The surface this nanobody covers is a largely hydrophobic patch of loops, short helices and strands on a PEP-CTERM protein-sorting domain-containing protein from Pseudoduganella. Every structure and outcome here is computed, with nothing measured in a lab.

Target: MTKLSSSRTAAPPGRRIRSGIGLLACAAVLASAATPPAQAATIGFDNVSNIVTPALPADSPLYNGGDRFTTDRFLAVVADSAFAQSFPDYEPGLAGAVVGAQQWSACTFLACPFGETSYYAGVNDGSLTLSREDGSAFRLSALTYAGIGPESEEGAAHSMGQLRLWGTTAAGSVITATADLPELHAWADWTLDNAFAGTSLTSLRIDACAYTAAGACLNDGTLLNASQFAVGTLSVSAVPEPSALAMLAGGLALLGAASRTRRLRNGGRA

Starting nanobody: DVQLQESGGGLVQAGGSLRLSCAASGSFSRFLIVGWWRQAPGKEREFVARIIGMSSTGLADSVKGRFTISIDSAENTLALQMNRLKPEDTAVYYCFAIRWDDYWGQGTQVTVSS

Modelled complex:
Amino acid sequence: MTKLSSSRTAAPPGRRIRSGIGLLACAAVLASAATPPAQAATIGFDNVSNIVTPALPADSPLYNGGDRFTTDRFLAVVADSAFAQSFPDYEPGLAGAVVGAQQWSACTFLACPFGETSYYAGVNDGSLTLSREDGSAFRLSALTYAGIGPESEEGAAHSMGQLRLWGTTAAGSVITATADLPELHAWADWTLDNAFAGTSLTSLRIDACAYTAAGACLNDGTLLNASQFAVGTLSVSAVPEPSALAMLAGGLALLGAASRTRRLRNGGRA
Amino acid sequence: DVQLQESGGGLVQAGGSLRLSCAASGSFSRFLIVGWWRQAPGKEREFVARIIGMSSTGLADSVKGRFTISIDSAENTLALQMNRLKPEDTAVYYCFAIRWDDYWGQGTQVTVSS
């Protein structure tokens, strides 16, 4: 029974043995701790802040191209249409509004959606680009949206155009999705397919296009400023930083392998 | 602030024509909707014509085929061409423009004699 006592005193590398065992236990715990489901959150337009509108009053509900605001921890950047920006004498024009309980005078001549919360209206072929304030990735699973168009088109049997989504990934690639705008005054729910919803984005651009009589959906100046849209809410989720988890797990595994390798070399010579 | 100023009103015989103009203190591209309303004595203001997004025109039924609305981008003026005028067209004509709130000119009198 005394054969083990003297080898125990020669184990000042017990920290290395415990480090090796602890590294294996930590690696096993990290490997068994699968990434938790992303927590869903909602982006709306009821609580906009950090408004930057250089040519408009600070409390304006209107946005010119280049203006920006924050909503629900997302940076929102407004842009004029690409067609408007293509002119050498381009100056920022009206491209959007946050429409709340107070009636917008434009809705006298535009069929605006009816809503209980504020929404973002894109107008004059403009776009809205969303990104997280901290620059981290997110996923988009769903949104609510509506068309905005001339009151003379109320009751038309055809959609006036499409909402268009342009998601940019961390690798710089762009994925897209489109959906017909619903009939005027109506809200639609759009649940994105698994391919789009499963893709991690660094930014999301939203605009619309308008149908020609021939059925093409354009936002290139051919149907100048015919593309209006409304977005009510977006369902998003945070994306955990997998490279940090992978680097931590890889580092622990390398430390454990080095400890085992040194122990094997020492034991084989002993 | 936006300032709108109408011109071109006056007296004309029935069947005649007038062209109204509206000048703005800023570019019309800064607005979503521009157009014309009118108010006859003792009546409520009524819609005449509008342009949405500098491109989509619409006219009241009572003036379709007789009136034309346009923007001269080089002169930055909104125009209302009124042809085949009738005594019922007698009114003060107002230029209007919308971003969030409506902006109105002071009006120009059009009188059509029979």

Numbering is sequential along each chain, not an antibody scheme. Mutations are always in the binder, and each round builds on, and is compared with, the running best.

Does Ile98Lys/Trp100Thr make a better binder, a worse one, or an equivalent?

Prediction: A far worse binder. In CDR3, Ile98 lies against target Ser105, Ala106 and Phe109, while Trp100 covers target Pro61, Leu62, Val99 and Trp104 and hydrogen-bonds to Ser105 through its backbone. The variant cannot be placed reliably. Adding charge to a greasy patch and removing a large ring could each be responsible.

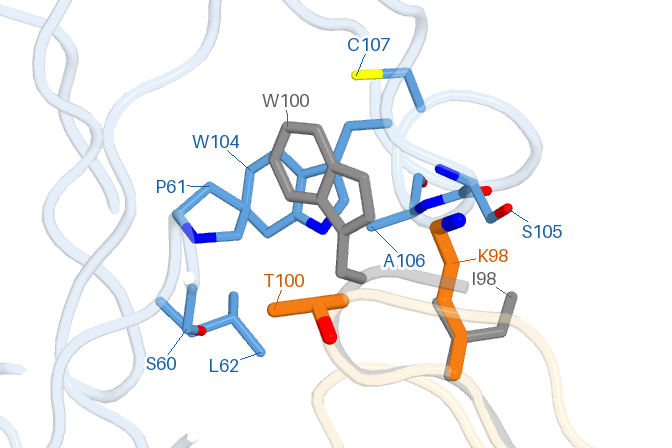
Ile98Lys/Trp100Thr laid onto the earlier pose near target Leu62, Trp104 and Ser105, with old side chains gray, new ones orange and target residues blue. Each close-up shows one of several predicted models, with close polar atoms joined by dashes; the text follows the consensus of the predictions, so the two can differ.

Is the Asp102Glu variant stronger or weaker than the running best?

Prediction: Stronger, and it becomes the running best. This CDR3 residue only grazes target Ser105, before and after. Glutamate carries the same charge on a longer arm, but the contacts do not explain the gain.

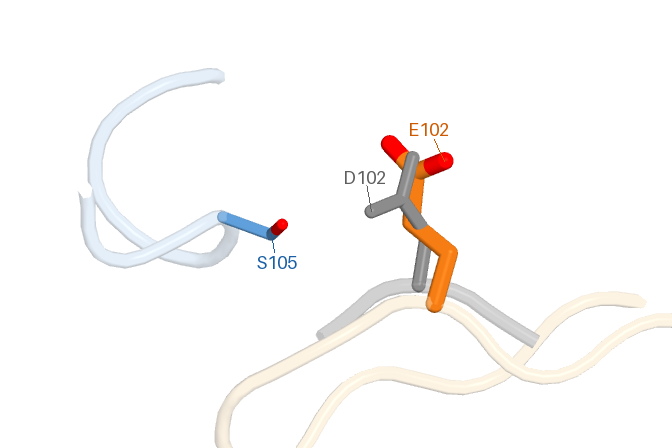
Asp102Glu beside target Ser105.

After Arg50His/Arg99Glu, how well does this nanobody bind?

Prediction: Probably less well than before. In CDR2, Arg50 rests against target Phe109, which the shorter histidine hardly reaches. In CDR3, Glu99 keeps the arginine's contact with target Leu62 and its backbone hydrogen bond to Trp104. The lost packing may be the cost, though the charge reversal cannot be excluded.

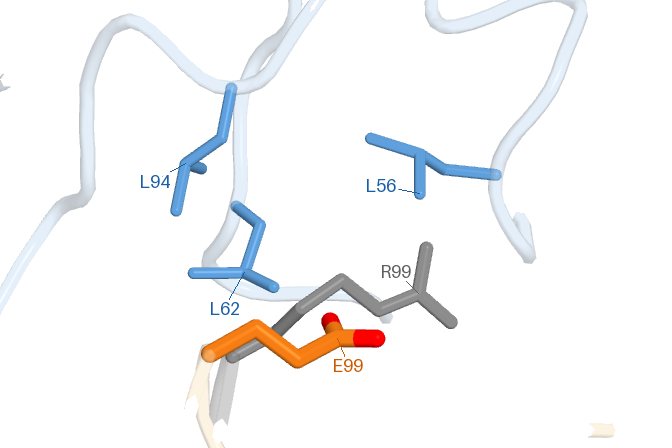
Arg99Glu with target Leu56, Leu62 and Leu94.

Up, down or flat: binding after Ser29Asp/Phe96Ile?

Prediction: Down. Ser29 in CDR1 shares a backbone hydrogen bond with target Leu94, whereas aspartate merely brushes Gly93, Leu94 and Asn124. Phe96 in CDR3 meets target Phe109, whereas isoleucine finds no lasting partner. Either loss could matter.

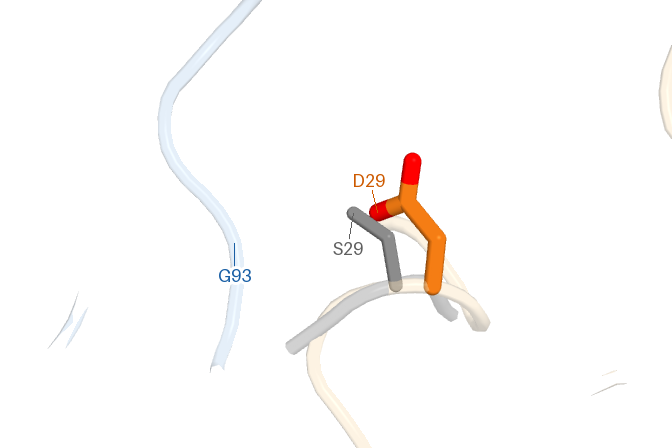
Ser29Asp near target Gly93.

Before I order Arg30Tyr/Ile33Phe, does it hurt binding?

Prediction: Yes, severely. Both positions are in CDR1, where Arg30 skims target Leu94 and Ile33 fits against target Ala106, Phe109 and Leu110. No dependable binding arrangement emerges for the variant. A rigid ring may crowd the close-fitting position 33, but neither mutation is tried alone.

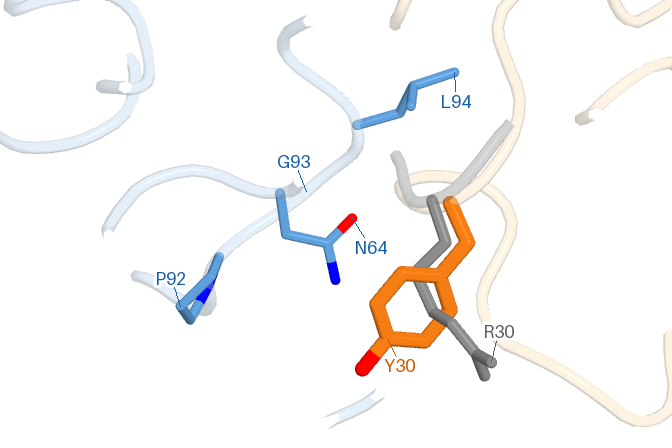
Arg30Tyr near target Asn64, Pro92, Gly93 and Leu94.

How does Ile98Thr compare with the running best?

Prediction: It probably underperforms by a wide margin. Threonine loses isoleucine's contact with target Phe109 and only grazes Ser105 and Ala106. The binder's Glu102 settles against Ser105, but its Trp100 loses contact with target Gln102. Threonine is branched like isoleucine yet smaller and polar, so this site seems to need hydrophobic bulk.

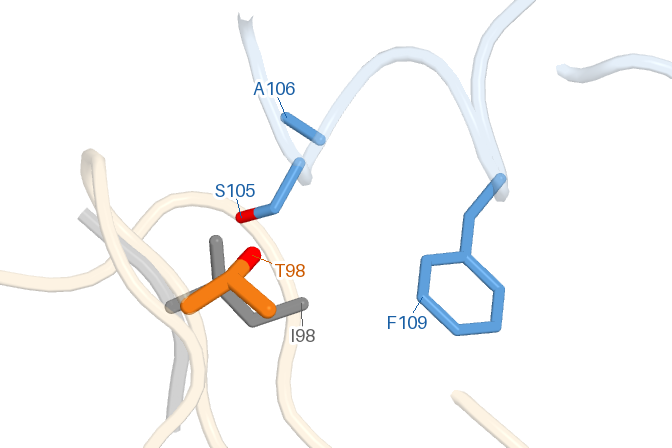
Ile98Thr with target Ser105, Ala106 and Phe109.

Is Ile33Val/Met54Leu better, worse or equivalent?

Prediction: A better binder, and both mutations are carried forward. Valine, one carbon smaller, stays against target Ala106 and Phe109 but gives up Leu110. In CDR2, Leu54 touches target Leu224 and Asn225 as lightly as methionine does. A smaller residue at 33 may ease the fit, though the credit cannot be divided.

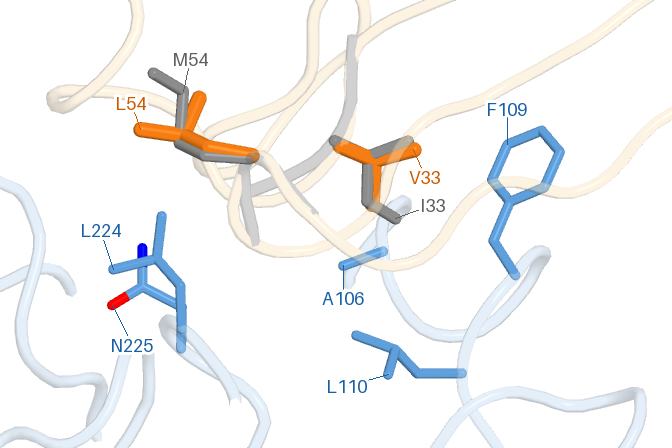
Ile33Val/Met54Leu with target Ala106, Phe109, Leu110, Leu224 and Asn225.

Which describes the Phe96Asp variant: stronger than the running best, or weaker?

Prediction: Weaker. The binder's ring meets target Phe109, while aspartate holds no consistent contact. A short, charged side chain is a poor partner for an aromatic surface, and this lone mutation suggests that the packing at 96 matters.

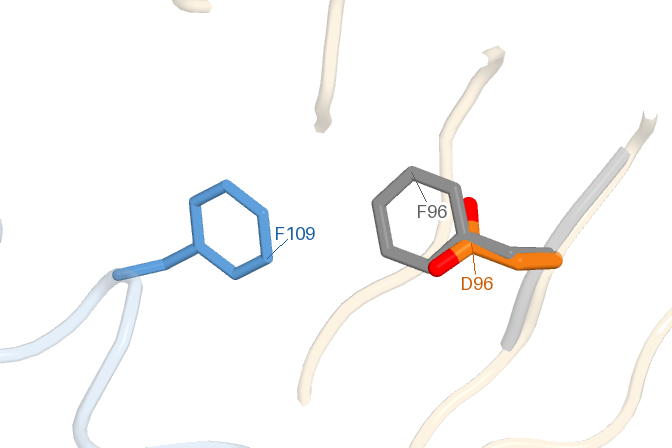
Phe96Asp near target Phe109.

How well does the nanobody bind after Ser56Asp?

Prediction: Probably about as well as before, so the running best stands. Serine and aspartate at this CDR2 position both skim target Pro150, and the binder's Trp100 loses contact with target Gln102. Such a peripheral site seems able to accept a charge.

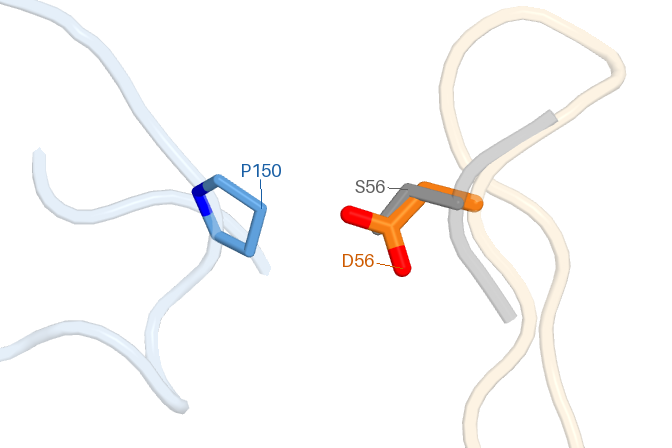
Ser56Asp beside target Pro150.

Does binding go up, go down or stay flat with Gly58Phe?

Prediction: Flat, and the mutation is set aside. Glycine in CDR2 has no regular partner, while the new ring reaches target Ser152. There is apparently room for bulk here, but the added contact brings no clear gain in this round.

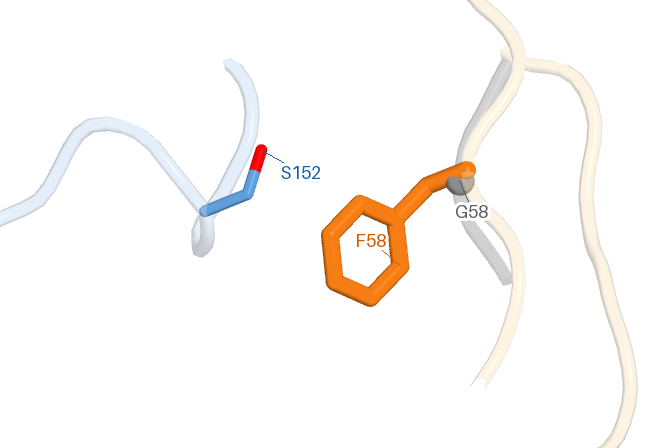
Gly58Phe beside target Ser152.

If I order Arg50Phe/Ile98Leu, will binding suffer?

Prediction: Yes, greatly. Phe50 still meets target Phe109, and Leu98 still meets Ser105, Ala106 and Phe109. However, the binder's Trp100 loses its contact with target Val99 and its backbone hydrogen bonds to Ser105. Leucine's different branching may shift CDR3, or the new ring at 50 may alter how the binder sits.

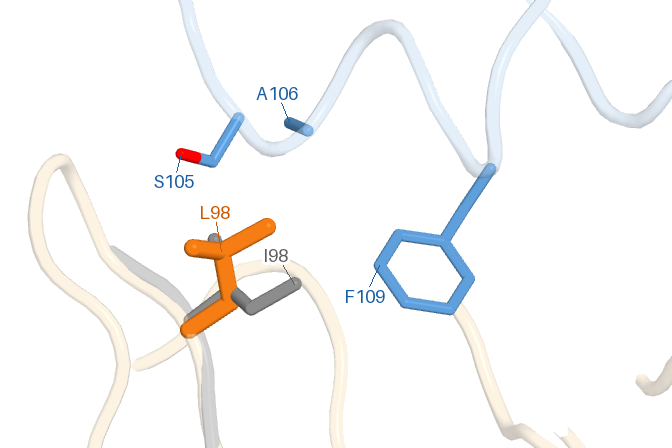
Ile98Leu with target Ser105, Ala106 and Phe109.

How does Ser56Asp/Gly58Phe fare against the running best?

Prediction: It probably outperforms it, and the pair is carried forward. Asp56 skims target Pro150 as serine does, and Phe58 adds contact with target Ser152, just as in the separate rounds. The contacts do not show why two individually neutral mutations help together, though small benefits may be adding up.

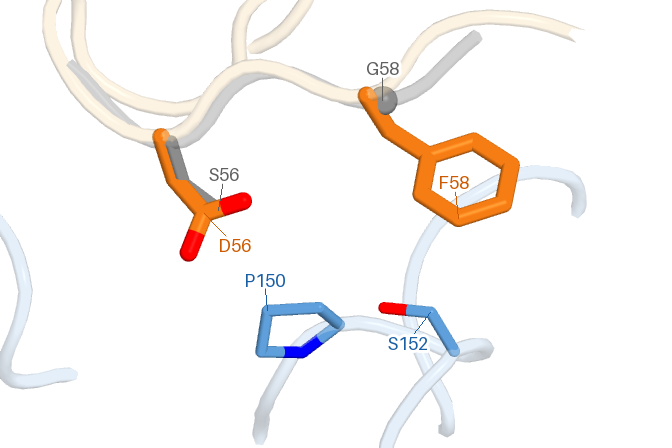
Ser56Asp/Gly58Phe with target Pro150 and Ser152.

Better, worse or equivalent: what does Val33Ala/Ile52Val give?

Prediction: A far worse binder. In the running best, Val33 touches target Phe109, and Ile52 in CDR2 spans Phe109, Leu110 and Pro150. With both shortened, the complex has no trustworthy placement. Trimming both probably leaves too little hydrophobic surface around Phe109, though their shares are unknown.

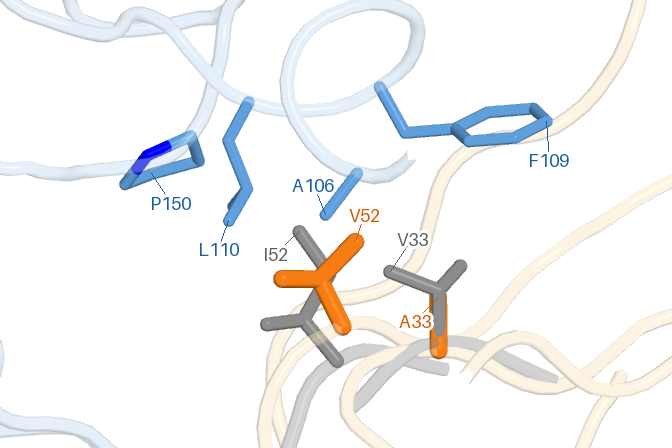
Val33Ala/Ile52Val with target Ala106, Phe109, Leu110 and Pro150.

Does Phe31Trp/Phe96Leu give a stronger binder or a weaker one?

Prediction: A weaker one. In CDR1, Trp31 brushes target Leu94 and Asn124 just as phenylalanine does. Leu96 keeps contact with target Phe109, but the binder's framework Phe47 loses it. Every replacement of Phe96 appears in a weaker design, which suggests its ring is preferred, although Trp31 may contribute here.

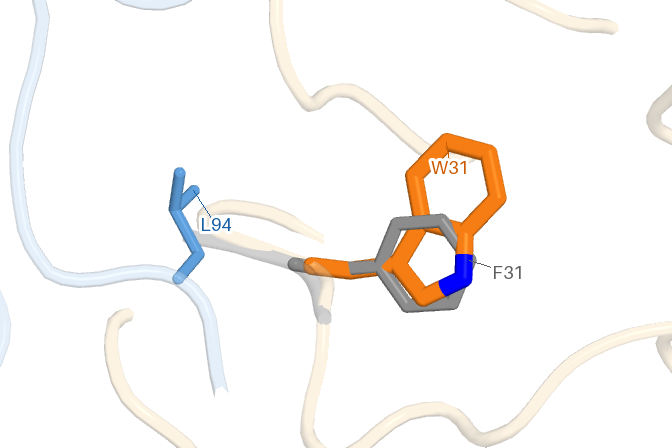
Phe31Trp near target Leu94.

With Arg30Lys/Phe31Tyr in place, how well does it bind?

Prediction: Probably about as well as before, and neither mutation is kept. Lys30 lightly touches target Pro92 and Gly93 as well as arginine's neighbor Leu94, while Tyr31 retains the faint contacts with Leu94 and Asn124. The binder's Arg50 gains a hydrogen bond to target Ser152, without clear benefit. Preserving charge and aromatic character seems sufficient at this edge.

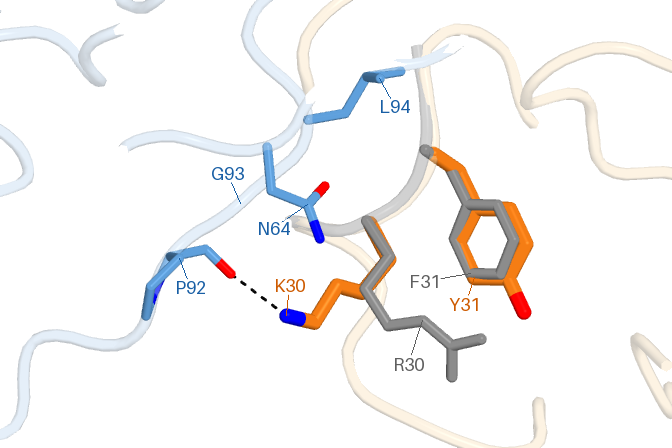
Arg30Lys/Phe31Tyr with target Asn64, Pro92, Gly93 and Leu94.

Up, down or flat: binding after Phe31Tyr alone?

Prediction: Flat, leaving the running best unchanged. Either ring only grazes target Leu94 and Asn124, so the added hydroxyl appears to find nothing useful to do.

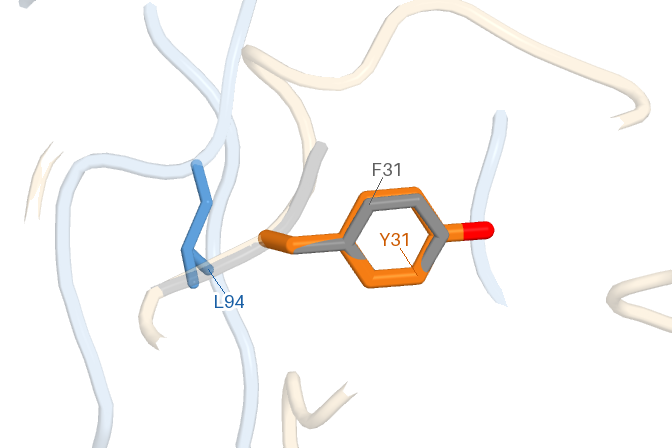
Phe31Tyr near target Leu94.

The best design overall carries Ile33Val/Met54Leu/Ser56Asp/Gly58Phe/Asp102Glu. It is predicted to bind far better than the starting nanobody, with a confidently modelled interface.

Final nanobody: DVQLQESGGGLVQAGGSLRLSCAASGSFSRFLVVGWWRQAPGKEREFVARIIGLSDTFLADSVKGRFTISIDSAENTLALQMNRLKPEDTAVYYCFAIRWDEYWGQGTQVTVSS

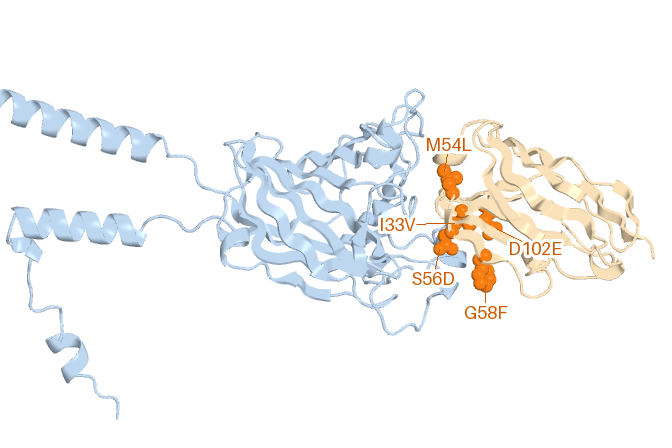
The whole final complex, with the target pale blue, the binder pale orange and side chains that differ from the start as orange spheres.

What does this target want from a binder?

The predictions favor a close-fitting, mostly hydrophobic cradle for target Phe109, formed by binder Val33, Trp37, Phe47, Arg50, Ile52, Phe96 and Ile98. The best-supported choices are isoleucine at 98 and an aromatic ring at 96. Paired mutations also point to a modest branched side chain at 33, isoleucine at 52 and a long arginine at 50.

Beside the cradle, the favored design spreads Trp100 over target Pro61, Leu62, Val99, Gln102 and Trp104, and sets Leu32 against target Trp104, Leu110 and Val123. Hydrogen bonds involving backbone atoms link binder Ser29, Gly53, Ser55, Arg99 and Trp100 to target Leu94, Asn225, Leu224, Trp104 and Ser105, respectively.

At the rim, the predictions favor Glu102 and the pairing of Asp56 with Phe58, and they tolerate conservative swaps at 30 and 31. They argue against polar or charged residues at 96 and 98, against shrinking 33 and 52 together, and against changes that loosen Trp100's hold on the target.